# Reading a minibinder's interface with PyrR

The target is the bifunctional protein PyrR from Lentisphaerota, possibly just one domain of it. The binding site is an exposed strand with its flanking loops and nearby helices.

Target sequence: MDSTPDKTHLMDAEEISALIDKIAQEICDKNKYANQDDFVFIGIHRGGVPLAERLVKSIEKKARFLPPLGTLDISMYRDDIGMRKTLPYIFETRIPFDINGKVIILVDDVLQSGRSIRAALDAITDYGRPAIVRLATLLDRGLREFPINADYVGKFVDVPPEERIKINWHEYCGEEDYVYTVRNRKESIS

Starting 93-residue minibinder: SKEEAVEELAEELVELFESSEDEDIEVTEEDVEEIREKAKEIIEEGIFGYAARTKSGGAFHISRLKSTEPNTLRFRLKELLNPNNIREVTIKV

Here is the predicted structure of the unmutated complex.
């Protein structure tokens, strides 16, 4: 090819919505007899938050119960924190419920290495001891570096390892949702 | 009262940063107001876990602990960027 595009479209808003409803339905089905009061959601900043918000809304429609929802920043728990040139931006962690003994549905938008999930599990221990943590992700692209998989996956995607997957959430950009990939330039070599 | 609890939590957070070994952390008047607004939210909405960064760059973590005394809330306060700077406080509501 004479050129490689900077961006490649992967998924539109309609497909994202359908995958979210699929995940929500699966969660409802597999937790049909669970005590609703023990069930909480935590979205991992940034992209896990709008995904979690939409998941709990979809569950409310399906099960007539709106699960409590919190947000979690993992920046200070990442295993490369001491290697960074500057301290990372820290988003707000806000957990308006007691997590002790709860079933937490942890939500992230794209699962790759598993390092973000490892950091999230570490961060959660600062706030309490849940009975169970389950993982939901919109997209699983593989390329694991830790033995961590999601319990609920919207779609498994086959994207070249030199490309990053990006999700444009309406909640952050003001435009319609879409998923795209970008080629890793110099960073993909390291 | 709730108002007294908010002020006490805010004061404890300010003291957390003022006791910091990090000489680069300064608590401005803007930070104090920001901290007070967050303390109000935590007390009034019953927040169990909270972490944020102030505009001046200090970062704090709050987790709610089990309290054995009636009409009290108990918190662990931690400076996120200096995690050995920890205190536990009991606040009357």
């Amino acid at each position: 090819m004479d050129s490689t595009p900077d961006k490649t479209h992967l998924m539109d808003a309609e497909e994202i919505s359908a995958l979210i409803d699929k995940i929500a339905q699966e969660i409802c089905d597999k937790n049909k007899y669970a005590n609703q009061d023990d069930f909480v959601f935590i979205g991992i900043h940034r992209g896990g938050v709008p995904l979690a918000e939409r998941l709990v809304k979809s569950i409310e429609k399906k099960a007539r119960f709106l699960p409590p929802l919190g947000t979690l920043d993992i920046s200070m728990y990442r295993d490369d924190i001491g290697m960074r040139k500057t301290l990372p931006y820290i988003f707000e962690t806000r957990i308006p419920f007691d997590i002790n003994g709860k079933v937490i549905i942890l939500v992230d938008d794209v699962l790759q290495s598993g390092r973000s999930i490892r950091a999230a599990l570490d961060a959660i221990t600062d706030y309490g001891r849940p009975a169970i943590v389950r993982l939901a992700t919109l997209l699983d692209r593989g390329l694991r570096e830790f033995p961590i998989n999601a319990d609920y996956v919207g779609k498994f995607v086959d994207v070249p390892p030199e490309e990053r997957i990006k999700i444009n959430w309406h909640e952050y950009c003001g435009e319609e949702d879409y998923v795209y990939t970008v080629r890793n330039r110099k960073e993909s070599i390291s | 009262s709730k108002e007294e609890a908010v002020e006490e939590l805010a004061e404890e957070l300010v003291e957390l940063f003022e006791s910091s070994e990090d000489e680069d952390i300064e608590v401005t008047e803007e930070d104090v107001e920001e901290i007070r607004e967050k303390a109000k939210e935590i007390i009034e909405e019953g927040i169990f876990g909270y972490a944020a960064r102030t505009k001046s760059g200090g970062a704090f973590h709050i987790s709610r602990l089990k309290s054995t005394e009636p009409n009290t809330l108990r918190f662990r306060l931690k400076e996120l960027l200096n995690p050995n700077n920890i205190r536990e406080v009991t606040i009357k509501v």

All structures and binding effects described here are computed, not measured.

At the start, the binder's first strand pairs with the target's strand, Thr93 to Ile95, through backbone hydrogen bonds. Its second helix forms salt bridges with target Glu92 and Arg94, and its second and third strands meet the target helix carrying Asp126 and Tyr127. Each candidate is made from, and compared with, the working design, meaning the best so far.

## Phe48 to Lys

Is binding gained or reduced with Phe48 to Lys?

Prediction: Sharply reduced. In the binder's first strand, Phe48 makes a backbone hydrogen bond with target Ile95 and rests against Phe97 and Asp98. Lysine keeps the bond and the Phe97 contact but loses Asp98, forming no salt bridge despite its opposite charge. A flexible, charged chain probably covers this patch less well than a flat ring.

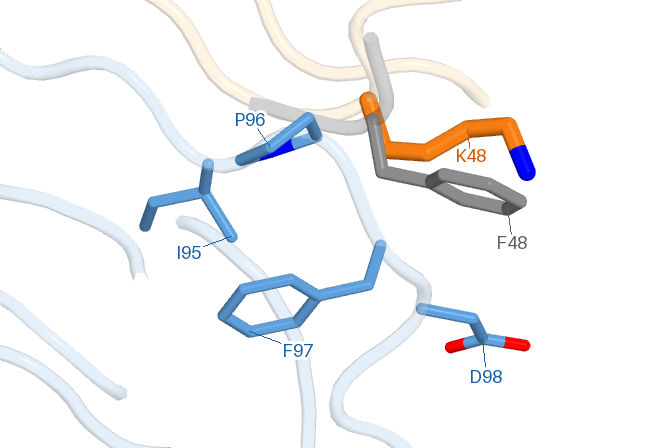
Phe48 to Lys beside target Ile95, Phe97 and Asp98, with the old side chain gray, the new one orange and target residues blue. In every panel, a dashed line is a polar contact in that particular model; the description keeps to bonds found in a majority of the models.

## Tyr50 to Phe and Ala59 to Leu

Do Tyr50 to Phe and Ala59 to Leu together improve complementarity with the target?

Prediction: No, binding is about the same. In the first strand, Phe50 still lies against target Glu92 and Arg94 but lacks tyrosine's hydrogen bond to Glu92. In the second, Ala59 only grazes target Ile90, whereas leucine reaches Met76. Binder Ala52 also gains contact with Glu92. Gains and losses may cancel, and neither mutation is kept.

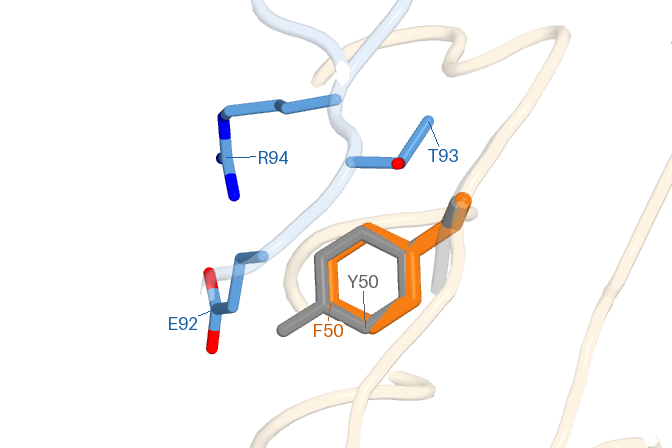
Tyr50 to Phe beside target Glu92, Thr93 and Arg94.

## Ile47 to Val

Does Ile47 to Val leave the target bound more firmly than the working design does?

Prediction: No, less firmly. From the loop before the binder's first strand, Ile47 touches target Arg94 and Pro96. Valine, one carbon shorter, reaches only Arg94, and the lost nonpolar contact with proline likely explains the drop.

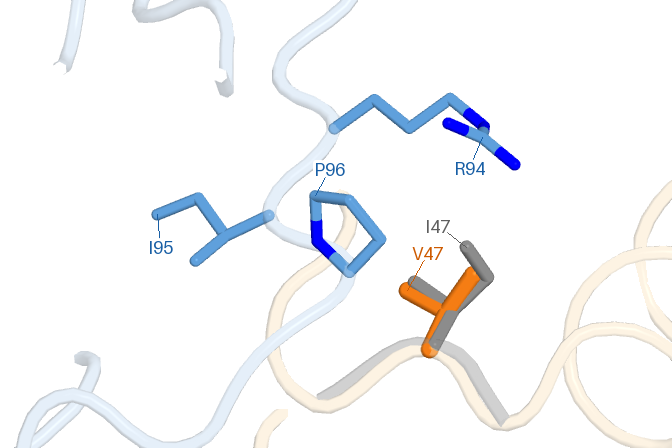
Ile47 to Val beside target Arg94, Ile95 and Pro96.

## Lys78 to His

Does Lys78 to His weaken or strengthen the binder's grip?

Prediction: It weakens it greatly. Lys78, in the binder's third strand, forms a salt bridge with target Asp126. Histidine, shorter and mostly uncharged, makes no lasting target contact. Binder Arg53 settles against target Leu87, but that apparently cannot replace the charge pair.

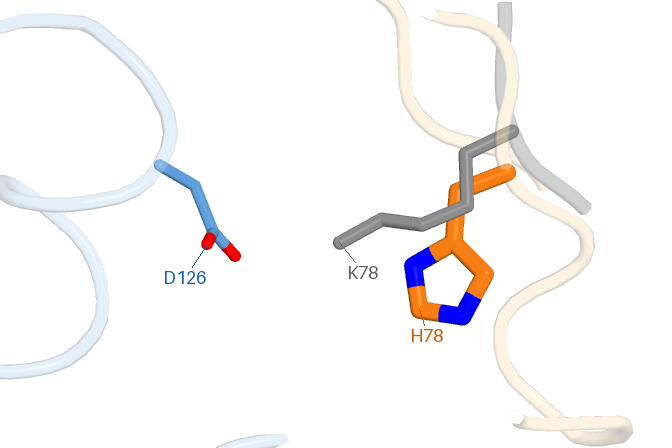
Lys78 to His near target Asp126.

## Ser63 to Arg

Does the Ser63 to Arg candidate retain, exceed or fall short of the working design's binding?

Prediction: It roughly retains it. Both side chains touch target Tyr127 from the binder's second strand, and arginine forms no salt bridge with nearby Asp126. Binder Arg53 again meets target Leu87, without evident benefit. Serine stays.

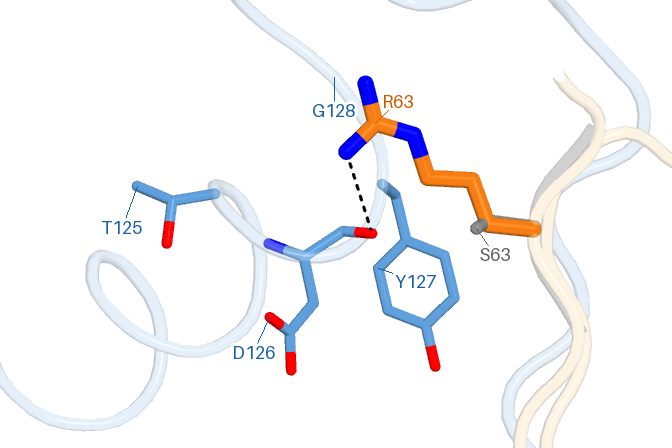
Ser63 to Arg beside target Asp126 and Tyr127.

## Arg53 to Lys and Leu81 to Thr

Is binding gained or reduced with Arg53 to Lys plus Leu81 to Thr?

Prediction: Neither; it is essentially unchanged. Arg53, in the first strand, only brushes target Leu87, Pro88 and Ile90, and lysine has no steady contact. In a binder loop, Leu81 touches target Met76 and Leu87, while the smaller threonine keeps only Leu87. These contacts seem to matter little in this design. Neither mutation is kept.

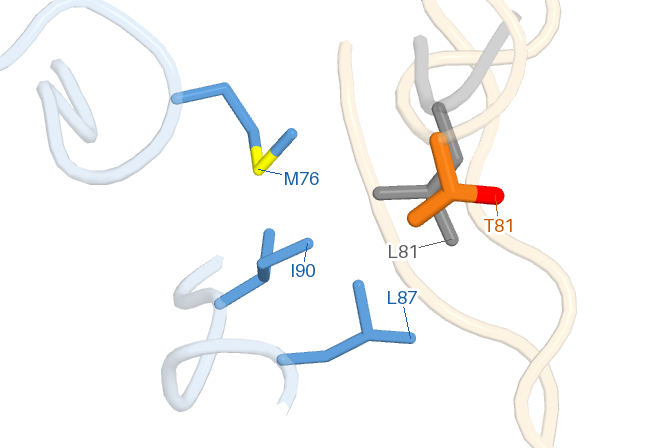
Leu81 to Thr near target Met76, Leu87 and Ile90.

## Phe48 to Tyr

Does Phe48 to Tyr improve complementarity at the interface?

Prediction: No, binding barely changes. Tyrosine preserves the backbone bond to target Ile95 and the contacts with Phe97 and Asp98, while binder Arg53 picks up target Leu87. Set beside the lysine result, this suggests that the ring matters and an added hydroxyl is simply tolerated. Phenylalanine stays.

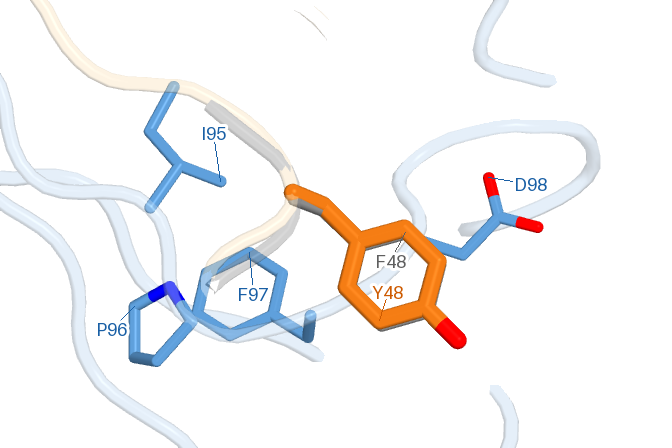
Phe48 to Tyr beside target Ile95, Phe97 and Asp98.

## Ala51 to Ile

Is the target held more firmly with Ala51 to Ile?

Prediction: No, far less firmly. Ala51, in the first strand, makes a backbone hydrogen bond with target Thr93. Isoleucine touches target Ile90 instead, the binder shifts position, and its Leu81 loses target Met76. The branched side chain is probably too bulky to let the strands pair closely here.

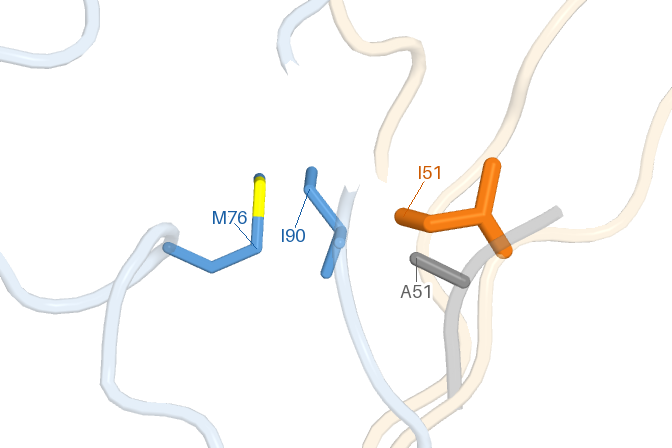
Ala51 to Ile near target Met76 and Ile90, with the old binder overlaid on the new pose.

## Ile47 to Met

Does Ile47 to Met weaken or strengthen the grip on the target?

Prediction: It strengthens it. Methionine touches target Arg94 and Pro96, as isoleucine does, and contact with target Glu92 is gained by binder Ala52 as Tyr50 stops packing there. The contacts alone do not explain the gain, though a longer, flexible nonpolar chain may fit more snugly. Met47 enters the working design.

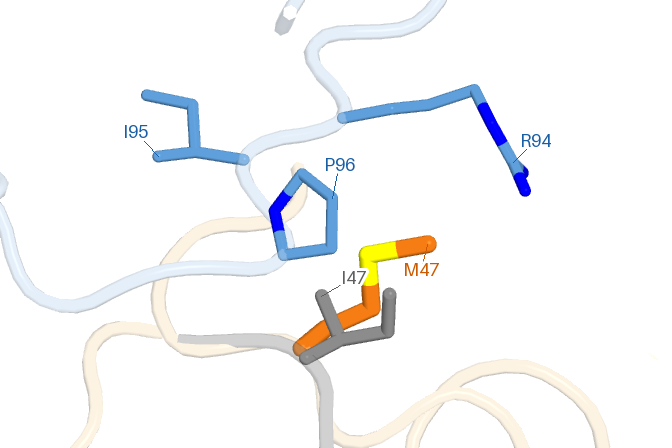
Ile47 to Met beside target Arg94, Ile95 and Pro96.

## Glu8 to Gln and Phe17 to Leu

Does the candidate with Glu8 to Gln and Phe17 to Leu retain, exceed or fall short of the working design's binding?

Prediction: It exceeds it. Both positions lie in the binder's first helix, without steady target contact before or after. Binder Tyr50 again packs against target Glu92, but the cause of the improvement is unclear, and neither mutation can be credited alone. Both are carried forward.

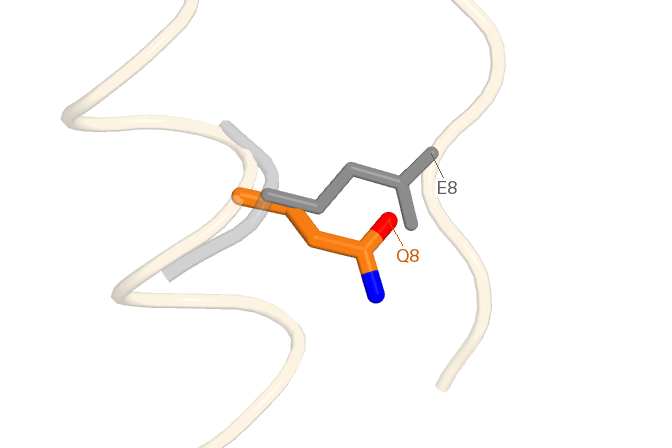
Glu8 to Gln, with no target residue close enough to draw.

## His61 to Leu

Is binding gained or reduced with His61 to Leu?

Prediction: Gained. Like histidine, leucine lies against target Asp126 and Tyr127 from the second strand. Around it, binder Ser63 gains a hydrogen bond to the Asp126 backbone, and binder Leu80 meets target Tyr77. A compact nonpolar side chain may let this face settle closer to the target's helices. Leu61 joins the working design.

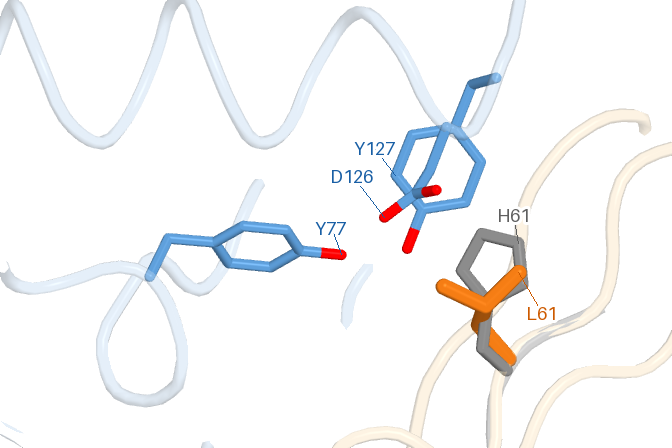
His61 to Leu among target Tyr77, Asp126 and Tyr127.

## Arg53 to Phe and Leu61 to Phe

Do Arg53 to Phe and Leu61 to Phe together improve complementarity?

Prediction: No, binding worsens greatly. In the current working design, Arg53 hydrogen-bonds to the backbone of target Leu87 and Pro88 and lies against Leu87 and Ile90. Phenylalanine cannot donate those bonds and touches Met76 and Ile90 instead. Phe61 keeps target Asp126 and Tyr127, but binder Leu80 loses target Tyr77. This candidate alone cannot separate the two effects.

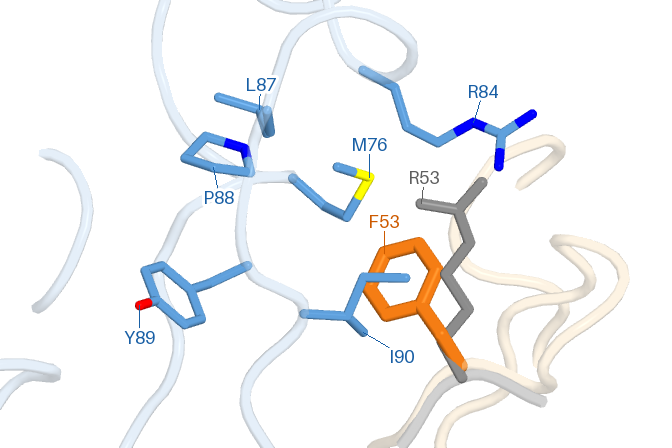
Arg53 to Phe near target Met76, Leu87, Pro88 and Ile90.

## Leu61 to Tyr

Does Leu61 to Tyr leave the target bound more firmly?

Prediction: No, less firmly. Tyrosine still contacts target Asp126 and Tyr127, yet binder Leu80 parts from target Tyr77. That contact is also absent with histidine at position 61, so a rigid ring may hold the surfaces apart.

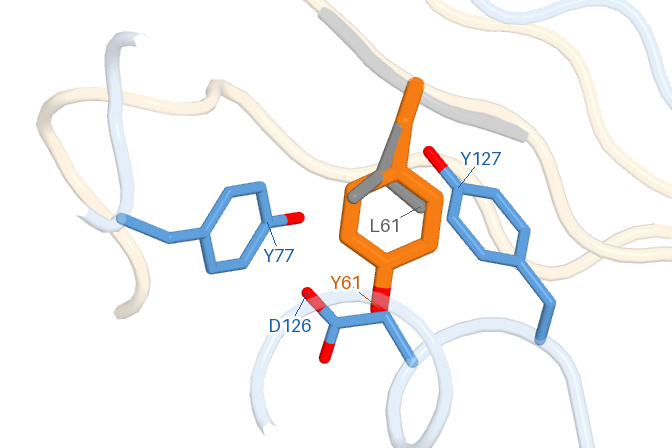
Leu61 to Tyr among target Tyr77, Asp126 and Tyr127.

## Phe48 to Tyr

Does Phe48 to Tyr weaken or strengthen the grip of the current working design?

Prediction: Neither; the grip is essentially unchanged. The backbone bond to target Ile95 and the contacts with Phe97 and Asp98 all persist. The two rings again appear interchangeable, and phenylalanine stays.

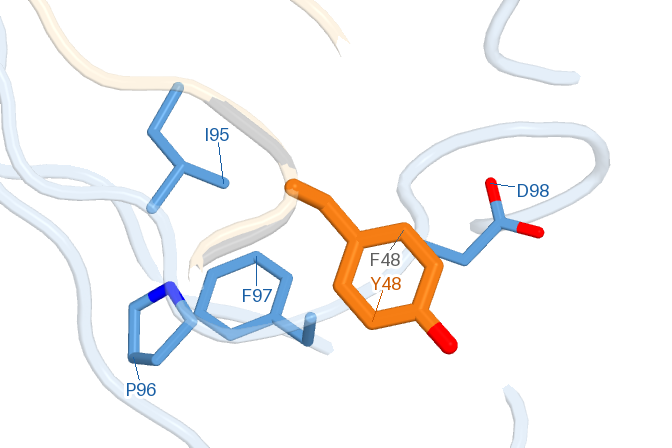
Phe48 to Tyr next to target Ile95, Pro96, Phe97 and Asp98.

## Leu61 to Phe

Does Leu61 to Phe alone retain, exceed or fall short of the working design's binding?

Prediction: It falls short. Contacts with target Asp126 and Tyr127 remain, but binder Leu80 again loses target Tyr77. This points to the ring, more than tyrosine's hydroxyl, as the difficulty. The drop is smaller than when Arg53 to Phe accompanies it, suggesting that replacing Arg53 carries its own cost.

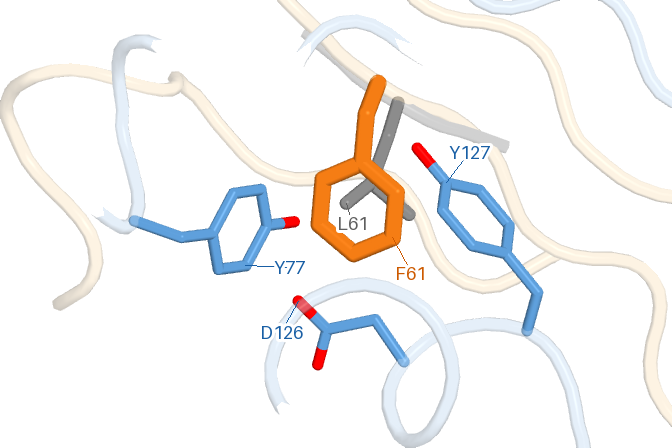
Leu61 to Phe among target Tyr77, Asp126 and Tyr127.

## Lys38 to Arg and Tyr50 to Arg

Is binding gained or reduced with Lys38 to Arg plus Tyr50 to Arg?

Prediction: Sharply reduced. In the second helix, Lys38 forms a salt bridge with target Glu92, whereas Arg38 has no steady contact. Arg50 keeps tyrosine's packing against target Glu92 and Arg94, trades its Glu92 hydrogen bond for a salt bridge, and bonds to the Thr93 backbone. It also puts positive charge near Arg94, which loses its bridge with binder Glu45.

Binder Met47 gains target Ile95, and binder Glu41 no longer sits near the like-charged Glu92, but these changes do not compensate. The disturbed charge network is a plausible cause, though neither mutation is isolated.

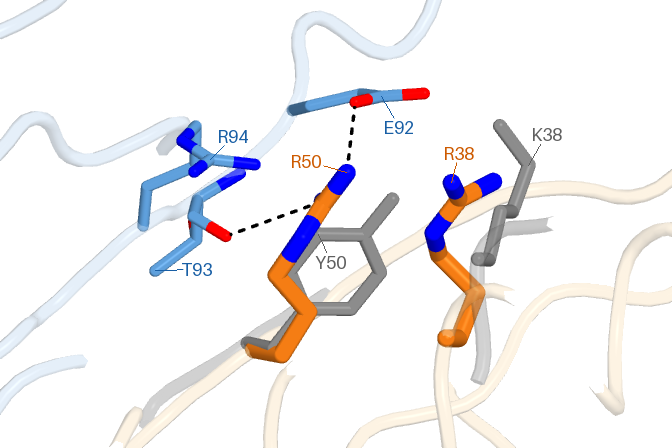
Tyr50 to Arg and Lys38 to Arg near target Glu92, Thr93 and Arg94.

## Met47 to Asp

Does Met47 to Asp improve complementarity with the target?

Prediction: No, binding worsens greatly. Aspartate still touches target Arg94 and forms a salt bridge with it, but binder Glu45 loses its own, so one bridge merely replaces another. Binder Leu80 also loses target Met76 and Tyr77. Like valine, aspartate misses target Pro96, supporting the idea that this position needs nonpolar reach.

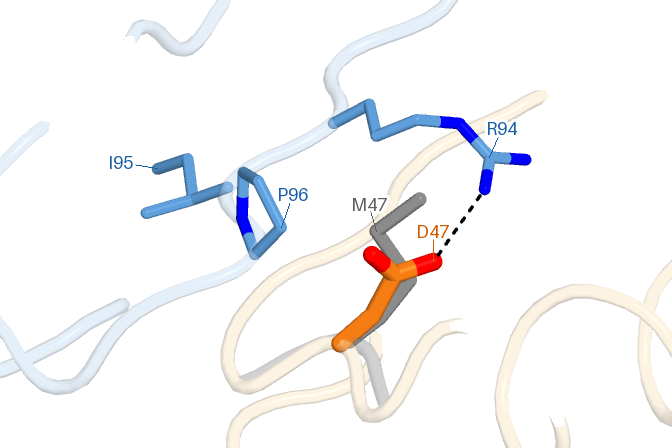
Met47 to Asp beside target Arg94, Ile95 and Pro96.

## The resulting design

The best design overall carries Glu8 to Gln, Phe17 to Leu, Ile47 to Met and His61 to Leu. It is predicted to bind far better than the starting design, and its interface is modelled with confidence.

Final sequence: SKEEAVEQLAEELVELLESSEDEDIEVTEEDVEEIREKAKEIIEEGMFGYAARTKSGGAFLISRLKSTEPNTLRFRLKELLNPNNIREVTIKV

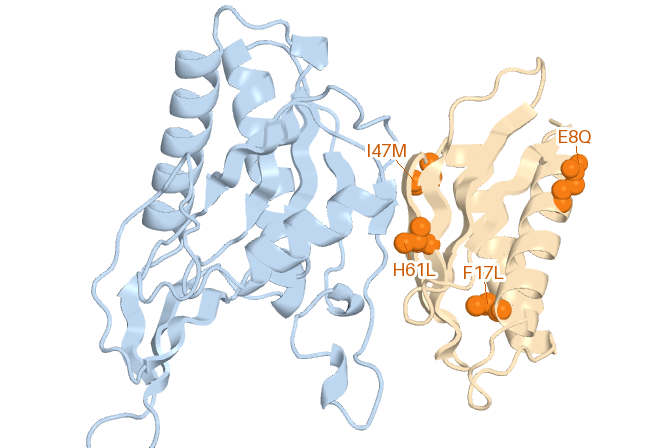
The whole final complex, with the target pale blue, the binder pale orange and side chains that differ from the start as orange spheres.

## What does this target want from a binder?

The predictions favor a closely paired strand, with binder Phe48, Gly49 and Ala51 bonding to the backbone of target Ile95 and Thr93. Position 51 does better small. Position 48 suits phenylalanine or tyrosine against target Phe97 and Asp98, and position 47 suits a nonpolar chain that reaches target Pro96, with methionine the best tried.

They also favor keeping the charge pairs: binder Lys78 with target Asp126, and, less directly tested, binder Lys38 with target Glu92 and binder Glu41 and Glu45 with target Arg94. Leucine is preferred at binder position 61, against target Asp126 and Tyr127, and in the final design Arg53 appears useful for bonding to the target's loop backbone.

The predictions argue against short or acidic side chains at binder position 47, lysine at 48, bulk at 51, rings at 61, histidine at 78, and arginines at 38 and 50 together. A new contact or salt bridge is not expected to help if it costs the ones around it.